Target, lipoprotein LpqN from Streptomycetaceae (possibly a single domain): MNPKAAKPQCQPFADLEDLSGAAAPKAVTHLALESKETPGTIHSVSLALLPGDNAAKALEAARKALPSCGDFAETTDDPAPEESSTVEYALTGGAGYDLGDDALSLAFGTDGLYSIVVTVVRVGPVLVRGMSVNVFGPPPAAIPEAVMKAQVDKVAAITRPAH

Starting nanobody, numbered sequentially along its chain: EVQLQASGGGFVQPGGSLRLSCAASGYIPGKRYMGWFRQAPGKEREFVSAISADSSGDTYYADSVKGRFTISRDNSKNTVYLQMNSLRAEDTATYYCAPIAVVLRGDRLVVLIYWGQGTQVTVSS

Computed backbone of the complex, before any changes:
């Protein structure tokens, strides 16, 4: 189910689209939010606990690969009958929110049909990833920072000793 | 299997009206909207209007058509309509009815647009 990048060096971005398929996560949870104020925009938040320092490595790998992956194709196993098995993206990246231990923002553009914005925050071994799509065509706003902060704060409370 | 029948296109003078209809059949997991899109020659497809698939029946319109177009549905016939009033030359396009689904593949959101065959609308004096 994890998408495969046509160029192996661009796989870090496909892995950030689907954390459940990334480097052996120990737990993945998610919830989806529909935006009433931005019609056609759907947000989701995923939390993935990764073994060792794989969360840090995932963000490092994506940041390092970004200059060579401005355009890439990825392939989905077992597409629906009307679904294209290969999608080509224009990819741009940025710093992300000033939250947690590290952060990254990514925009995946298609041929005007829909767009995806991903924002990732690392808290220790955990990736908190917000994902946004707009189903009416225009690029969506990223998931609101307040939503990401709430999830980051919950993760930090779980991973820290009580005071 | 999803089947879509869009109809009601034709030739009309500026200021005229047309009503498009789209009959849909088949199960679509994760269906969120029934949408209308259009594509003028040499342009990308663009969103026109949508109606929520849930009981709310909420409607949405591109700015270029607000106040002129009205989307509606008849669930007993599995049919969605687009009433197009005050038509202009720039409304000339092939119009597509498309169910829109959002599903999870793993934890990735995937947008699926189920394209039907289009119907031609031509607005000309």
């Amino acid at each position: 189910m994890n998408p495969k990048a046509a160029k192996p060096q661009c796989q870090p971005f496909a892995d950030l689209e689907d954390l459940s398929g990334a480097a052996a996560p120990k737990a993945v949870t998610h919830l989806a939010l529909e935006s009433k104020e931005t019609p056609g925009t759907i947000h989701s938040v995923s939390l993935a606990l990764l073994p060792g320092d794989n969360a840090a490595k995932a963000l490092e790998a994506a940041r390092k690969a970004l200059p060579s992956c401005g355009d890439f194709a990825e392939t989905t196993d077992d597409p629906a009958p009307e679904e294209s098995s290969t999608v080509e993206y224009a990819l741009t990246g940025g710093a992300g929110y000033d939250l947690g231990d590290d952060a990254l923002s990514l925009a995946f553009g298609t041929d005007g049909l829909y767009s995806i914005v991903v924002t990732v925050v690392r808290v220790g071994p955990v990736l908190v990833r917000g994902m946004s799509v707009n189903v009416f065509g225009p690029p969506p706003a990223a998931i609101p920072e307040a939503v990401m902060k709430a999830q980051v704060d919950k993760v930090a409370a779980i991973t820290r000793p009580a005071h | 299997e999803v089947q879509l029948q869009a109809s009601g296109g034709g030739f009309v003078q500026p200021g005229g009206s047309l009503r498009l209809s789209c009959a849909a059949s088949g199960y679509i997991p994760g269906k969120r909207y029934m949408g209308w899109f259009r594509q003028a020659p040499g342009k990308e497809r663009e969103f026109v209007s949508a109606i929520s698939a849930d009981s709310s029946g909420d409607t949405y319109y591109a700015d270029s058509v607000k106040g002129r177009f009205t989307i509606s549905r008849d669930n007993s016939k599995n049919t969605v309509y687009l009433q197009m009033n005050s038509l202009r030359a720039e409304d000339t396009a092939t119009y597509y009815c498309a169910p829109i689904a959002v599903v999870l593949r793993g934890d990735r959101l995937v947008v699926l647009i189920y394209w039907g065959q289009g119907t031609q609308v031509t607005v000309s004096s």

All structures and binding effects here are model predictions, and experiments might show otherwise.

## Design 1

Gly106→Tyr/Val111→Ile is predicted to be a neutral change for binding. In CDR3, Tyr106 adds hydrogen bonds to target Met1 and Asp78, while Ile111 keeps valine's contacts with target Tyr114, Val133 and Val135. Losses nearby, including binder Arg105's salt bridge to target Glu83, may offset the gains. The starting sequence remains the working design.

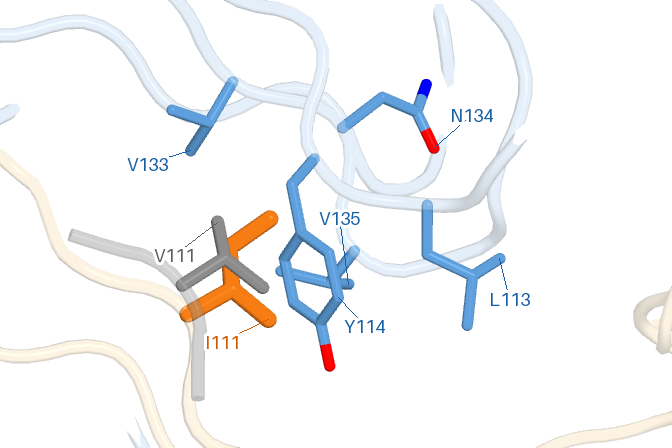
Val111→Ile near target Tyr114, Val133 and Val135, with the old side chain gray, the new one orange and the target blue. The close-ups each come from a single predicted structure, whose polar contacts are dashed; only those that persist from model to model count as bonds in the text.

## Design 2

With Tyr33→Phe/Gly106→Val, binding would probably be compromised. Phe33 in CDR1 still lies against target Val135 and Phe136, and Val106 gains a backbone hydrogen bond to target His30. However, binder Asp107 loses hydrogen bonds to target Asp18 and Leu19, suggesting a disturbed CDR3. Neither substitution is kept.

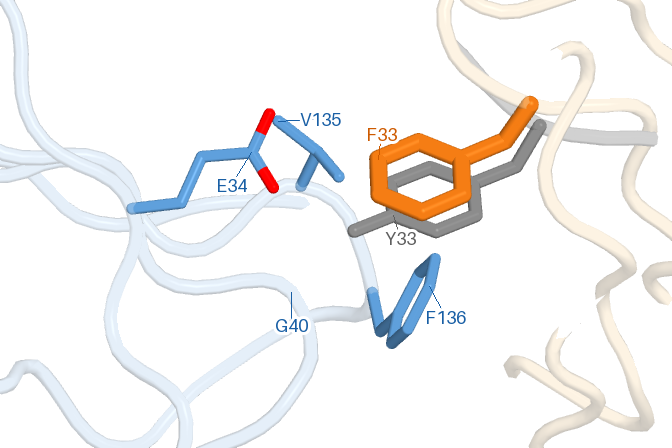
Tyr33→Phe with target Glu34, Gly40, Val135 and Phe136.

## Design 3

Judged against the working design, the Arg105→Glu/Arg108→Lys variant's predicted hold is neither firmer nor looser. Glu105 gives up the salt bridge to target Glu83. Lys108 keeps the one to target Glu74 and adds another to Glu17, which may compensate. The working design stands.

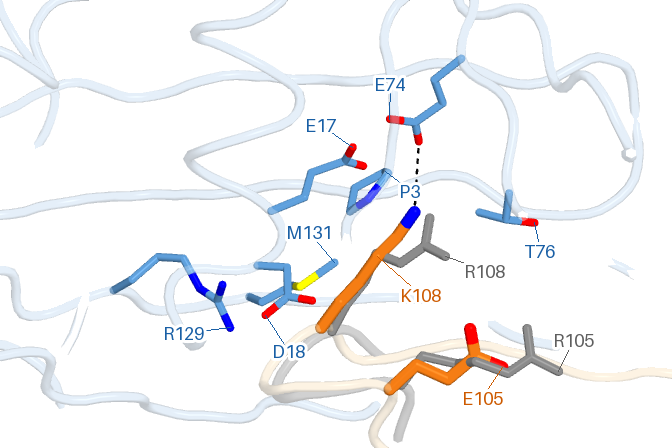
Arg105→Glu/Arg108→Lys with target Glu17, Asp18, Glu74 and Thr76.

## Design 4

Ile100→Trp/Leu109→Trp probably makes a worse binder and is dropped. Trp100 adds a hydrogen bond to the backbone of target Val135. Trp109, though, retains only Ile42 and Ser44 of leucine's target partners, losing Met131 and Val133. The indole may be too bulky for this patch of strands.

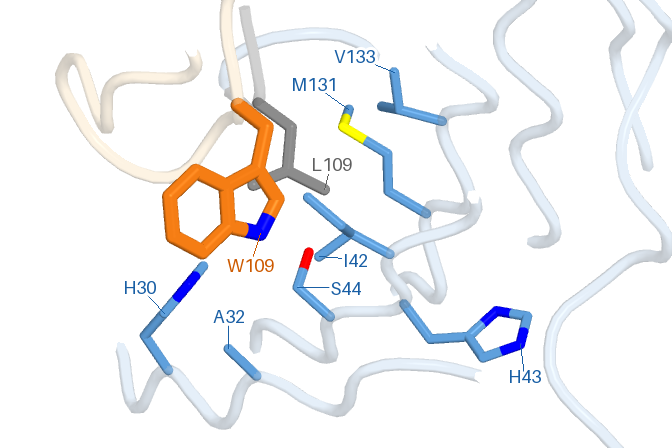
Leu109→Trp with target Ile42, Ser44, Met131 and Val133.

## Design 5

If Tyr33→Asp/Gly106→Asn were adopted, binding would probably be severely compromised. The variant cannot be placed reliably on the target, so there are no new contacts to interpret. Putting a carboxylate where the ring met target Val135 and Phe136 is a plausible cause. The pair is discarded.

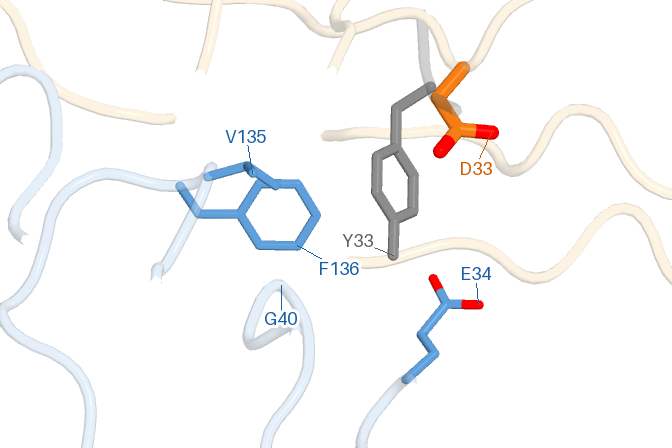
Tyr33→Asp laid onto the earlier design's pose, near target Glu34, Val135 and Phe136.

## Design 6

The Tyr33→Met/Gly106→Glu variant's predicted hold is far looser than the working design's, and it too is discarded. Again the binding geometry is uncertain. Methionine may be a poor stand-in for the ring beside target Phe136, or Glu106 may be repelled by target Asp18.

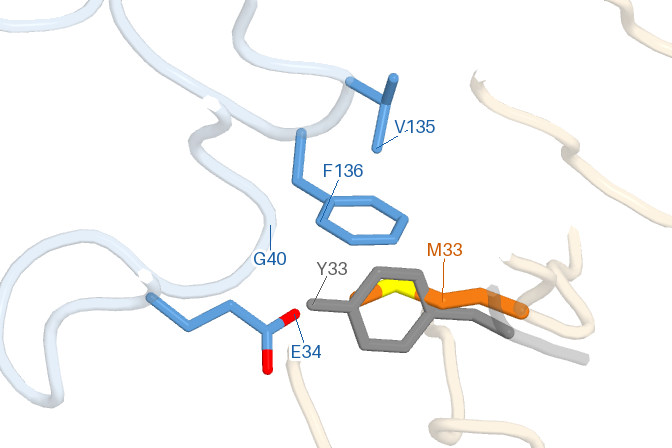
Tyr33→Met with target Gly40, Val135 and Phe136.

## Design 7

Ile100→Glu/Asp107→Gly probably gives a worse binder. Glu100 only grazes target Val135 and Phe136, a nonpolar surface ill suited to charge. Gly107 makes backbone hydrogen bonds to target Ser44 and Arg129, but forfeits aspartate's salt bridge to Arg129 and hydrogen bond to Ser46. Either loss could matter, and neither substitution is kept.

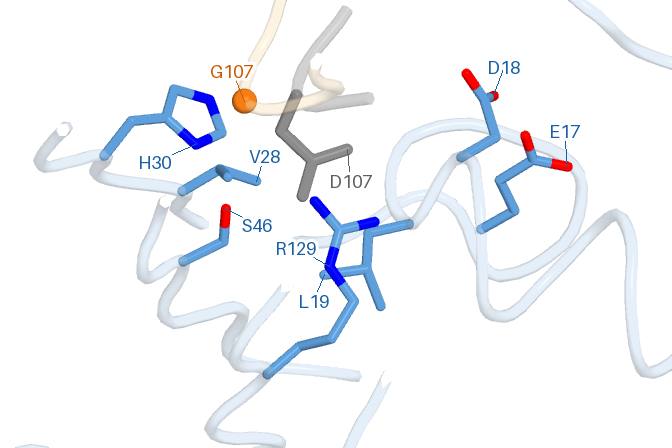
Asp107→Gly with target Asp18, Leu19, Ser46 and Arg129.

## Design 8

With Tyr33→Phe/Ile100→Phe, binding would probably suffer. Phe100 reaches both target Val135 and Phe136, but Phe33 now touches only Phe136, and binder Asp107 loses hydrogen bonds to target Asp18 and Ser46. Adjacent rings may crowd this site. The working design is unchanged.

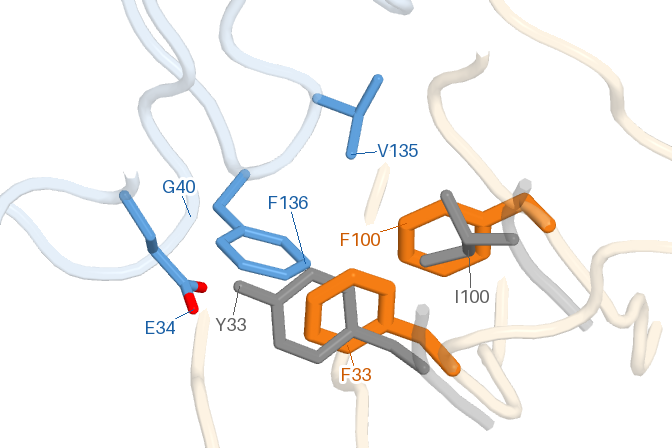
Tyr33→Phe/Ile100→Phe with target Val135 and Phe136.

## Design 9

Against the working design, Ala50→Leu/Gly106→Ser has a far looser predicted hold and is set aside. No dependable complex emerges. Ala50 in CDR2 sits directly against target Phe136, so leucine may fill space that ring needs, though Ser106 cannot be ruled out.

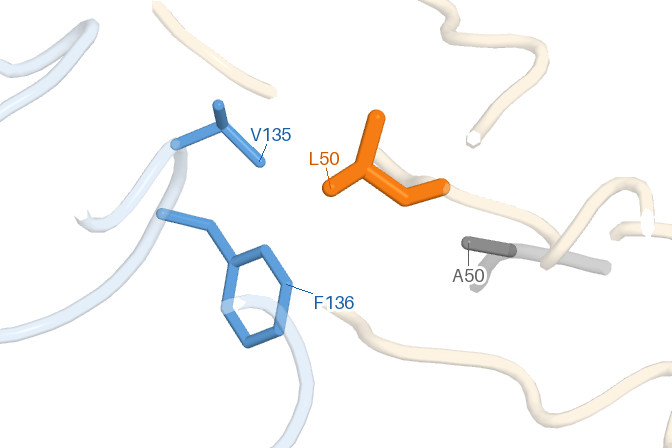
Ala50→Leu with target Val135 and Phe136.

## Design 10

Leu104→Ile/Asp107→Gln probably makes a better binder. Ile104 meets target Thr29, where leucine only brushed His30. Gln107 gives up the salt bridge to target Arg129 but keeps the backbone hydrogen bond, and forms new hydrogen bonds with Thr29. A neutral amide also removes the like-charge pairing with target Asp18, which may help. This becomes the working design.

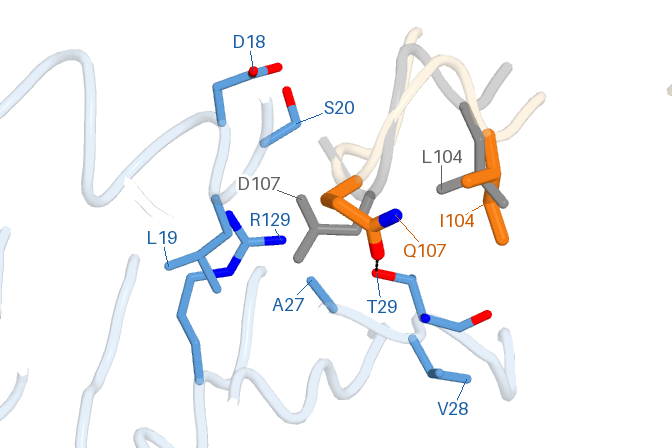
Leu104→Ile/Asp107→Gln with target Asp18, Leu19, Thr29 and Arg129.

## Design 11

If Gln107→Asn/Ile113→Tyr were added, binding would probably improve. The shorter Asn107 trades target Thr29 for hydrogen bonds to His30 and the backbone of Asp18 and Leu19. Binder Ile113 made only glancing contacts, whereas Tyr113 rests against target Leu113 and Tyr114 and hydrogen-bonds to the Val135 backbone. Either could supply the gain, and both are carried forward.

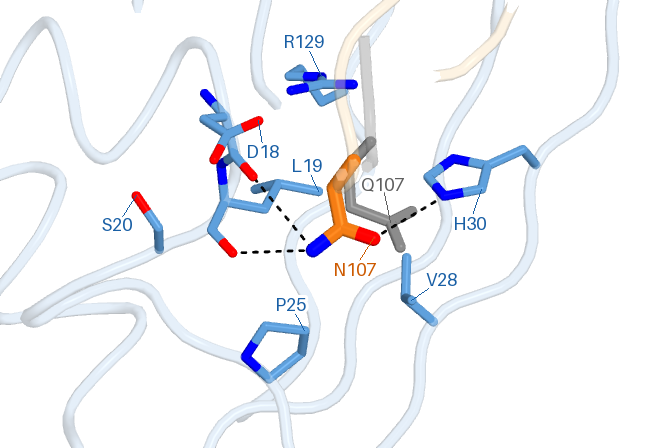
Gln107→Asn with target Asp18, Leu19, His30 and Arg129.

## Design 12

Judged against the working design, the Ser55→Gly/Val111→Pro variant's predicted hold is firmer. Position 55 in CDR2 has no consistent target contact before or after. Pro111 keeps target Tyr114 and Val133 but loses Val135, while binder Tyr33 gains target Gly40. These contacts do not clearly explain the gain, though proline may stiffen CDR3 in a useful shape. Both substitutions join the working design.

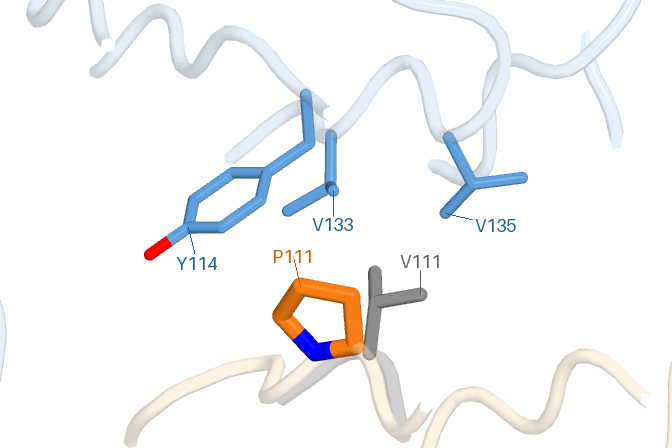
Val111→Pro with target Tyr114, Val133 and Val135.

## Design 13

Tyr113→Phe/Tyr114→Leu probably yields a worse binder and is not kept. Binder Leu114 preserves the contact with target Glu82. Phe113 touches target Tyr114 and Val135 but, lacking a hydroxyl, loses the hydrogen bonds to the backbone of target Leu113 and Val135. That seems the likelier cost.

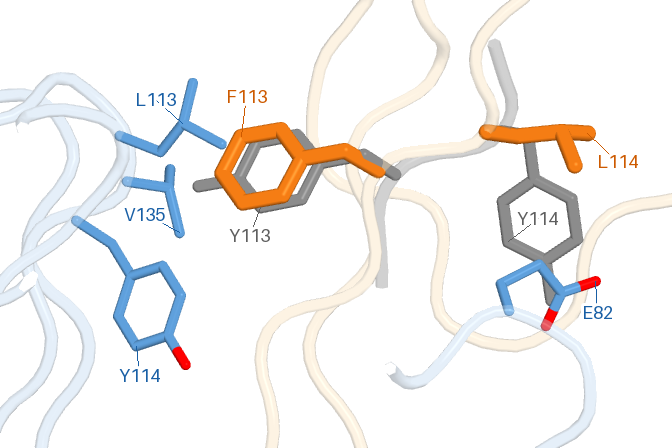
Tyr113→Phe/Tyr114→Leu with target Glu82, Leu113, Tyr114 and Val135.

## Design 14

With Lys31→Leu/Ile104→Leu, binding would probably be unaffected. Position 31 in CDR1 makes no lasting contact, and either side chain at 104 lies against target His30. This tolerance hints that Gln107 mattered more than Ile104 in design 10. The working design stays.

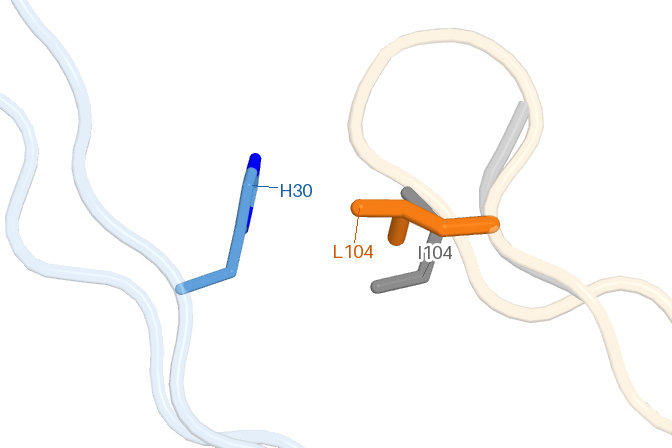
Ile104→Leu with target His30.

## Design 15

The Leu112→Tyr/Tyr113→Ile variant's predicted hold is far looser than the working design's. Tyr112 keeps target Ala80 but loses Glu82 and Glu83, and Ile113 cannot make tyrosine's hydrogen bonds. Binder Arg105 also loses its salt bridge to target Glu83, so the grip on this acidic loop appears to slip. Both substitutions are dropped.

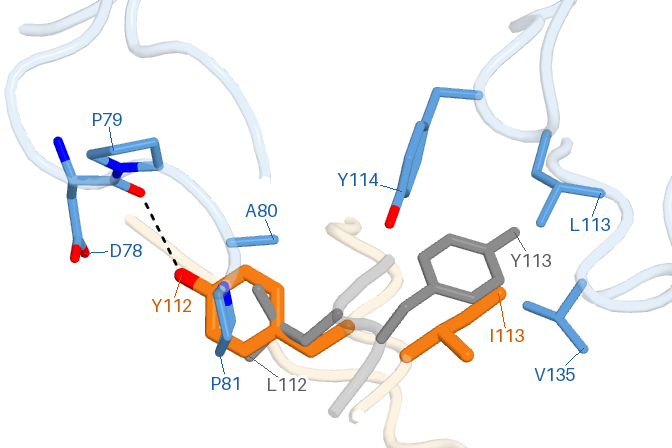
Leu112→Tyr/Tyr113→Ile with target Ala80, Leu113 and Val135.

## Design 16

Arg108→Met/Leu109→Phe probably makes a worse binder. Uncharged Met108 cannot form arginine's salt bridges to target Asp18 and Glu83. Phe109 gains target Ala32 but loses Ile42, His43 and Val133, and the binder shifts on the target. As with tryptophan, a ring seems to fit poorly here. The pair is not kept.

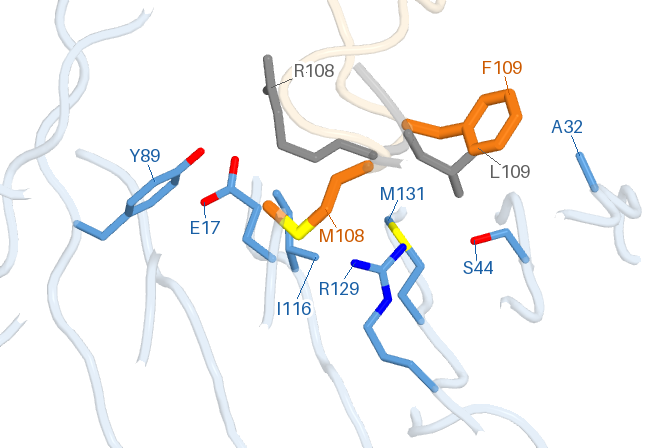
Arg108→Met/Leu109→Phe with target Glu17, Ala32, Ser44 and Met131.

## Design 17

If Pro111→Val/Tyr113→Phe were made, binding would probably be badly compromised. Val111 regains target Val135 but loses target Tyr114, and Phe113 again lacks the hydrogen bonds. The drop exceeds that of design 13, consistent with proline contributing, although no design isolates it. The working design stands.

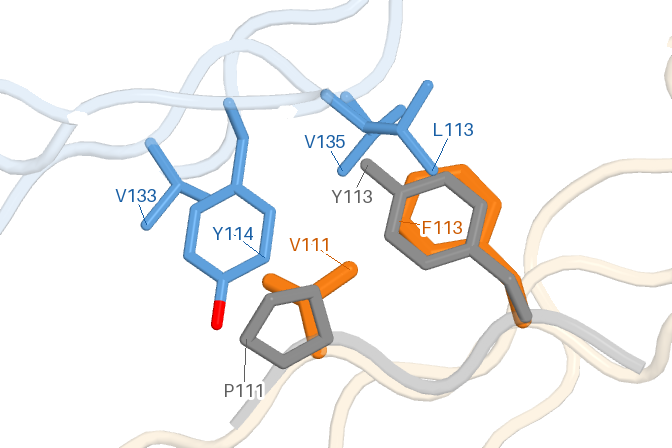
Pro111→Val/Tyr113→Phe with target Leu113, Tyr114, Val133 and Val135.

## Design 18

Against the working design, Tyr33→Arg/Tyr113→Phe has a far looser predicted hold and is discarded. Arg33 gains a salt bridge to target Glu34 and keeps Phe136, but loses Gly40 and Val135. The new charge pair apparently cannot repay those contacts together with binder Tyr113's hydrogen bonds.

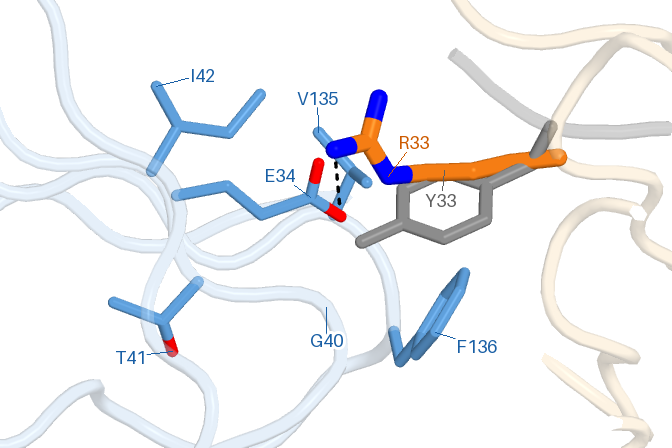
Tyr33→Arg with target Glu34, Gly40, Val135 and Phe136.

## The resulting binder

Design 12 is the best overall, with a confidently modelled interface and far better predicted binding than the start. It carries Ser55→Gly/Leu104→Ile/Asp107→Asn/Val111→Pro/Ile113→Tyr.

Final sequence: EVQLQASGGGFVQPGGSLRLSCAASGYIPGKRYMGWFRQAPGKEREFVSAISADGSGDTYYADSVKGRFTISRDNSKNTVYLQMNSLRAEDTATYYCAPIAVVIRGNRLVPLYYWGQGTQVTVSS

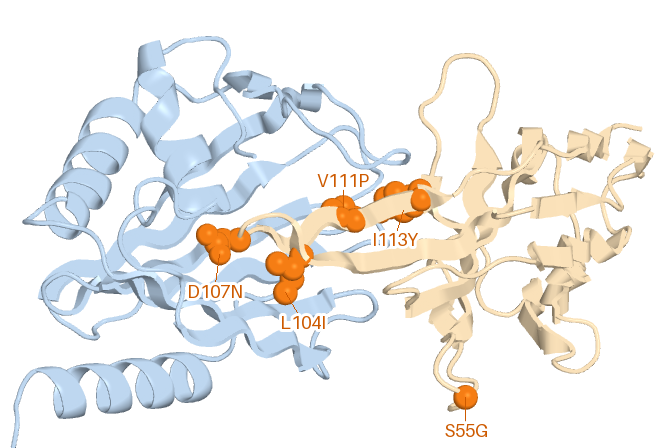
The final complex, with the target pale blue, the binder pale orange and side chains that differ from the start as orange spheres.

## What the predictions favor

Substitutions came in pairs, so preferences at single positions are inferences. Around target Val135 and Phe136, the predictions favor binder Tyr33, a small Ala50 and an aliphatic Ile100, alongside framework Phe47 and Tyr60. Every design that replaces Tyr33 fares worse.

In CDR3, they favor a neutral amide at 107 near target Asp18 and His30, positive charge at 108 for the acidic surroundings, and leucine at 109 across target Ile42, Met131 and Val133. Proline suits 111, leucine suits 112, and tyrosine at 113 offers a hydroxyl to the target backbone. Positions 31 and 104 appear more forgiving.

The predictions argue against bulk at 50, rings at 100, 109 and 112, acidic side chains facing target Val135 and Phe136, and any loss of the binder's Tyr113 hydroxyl.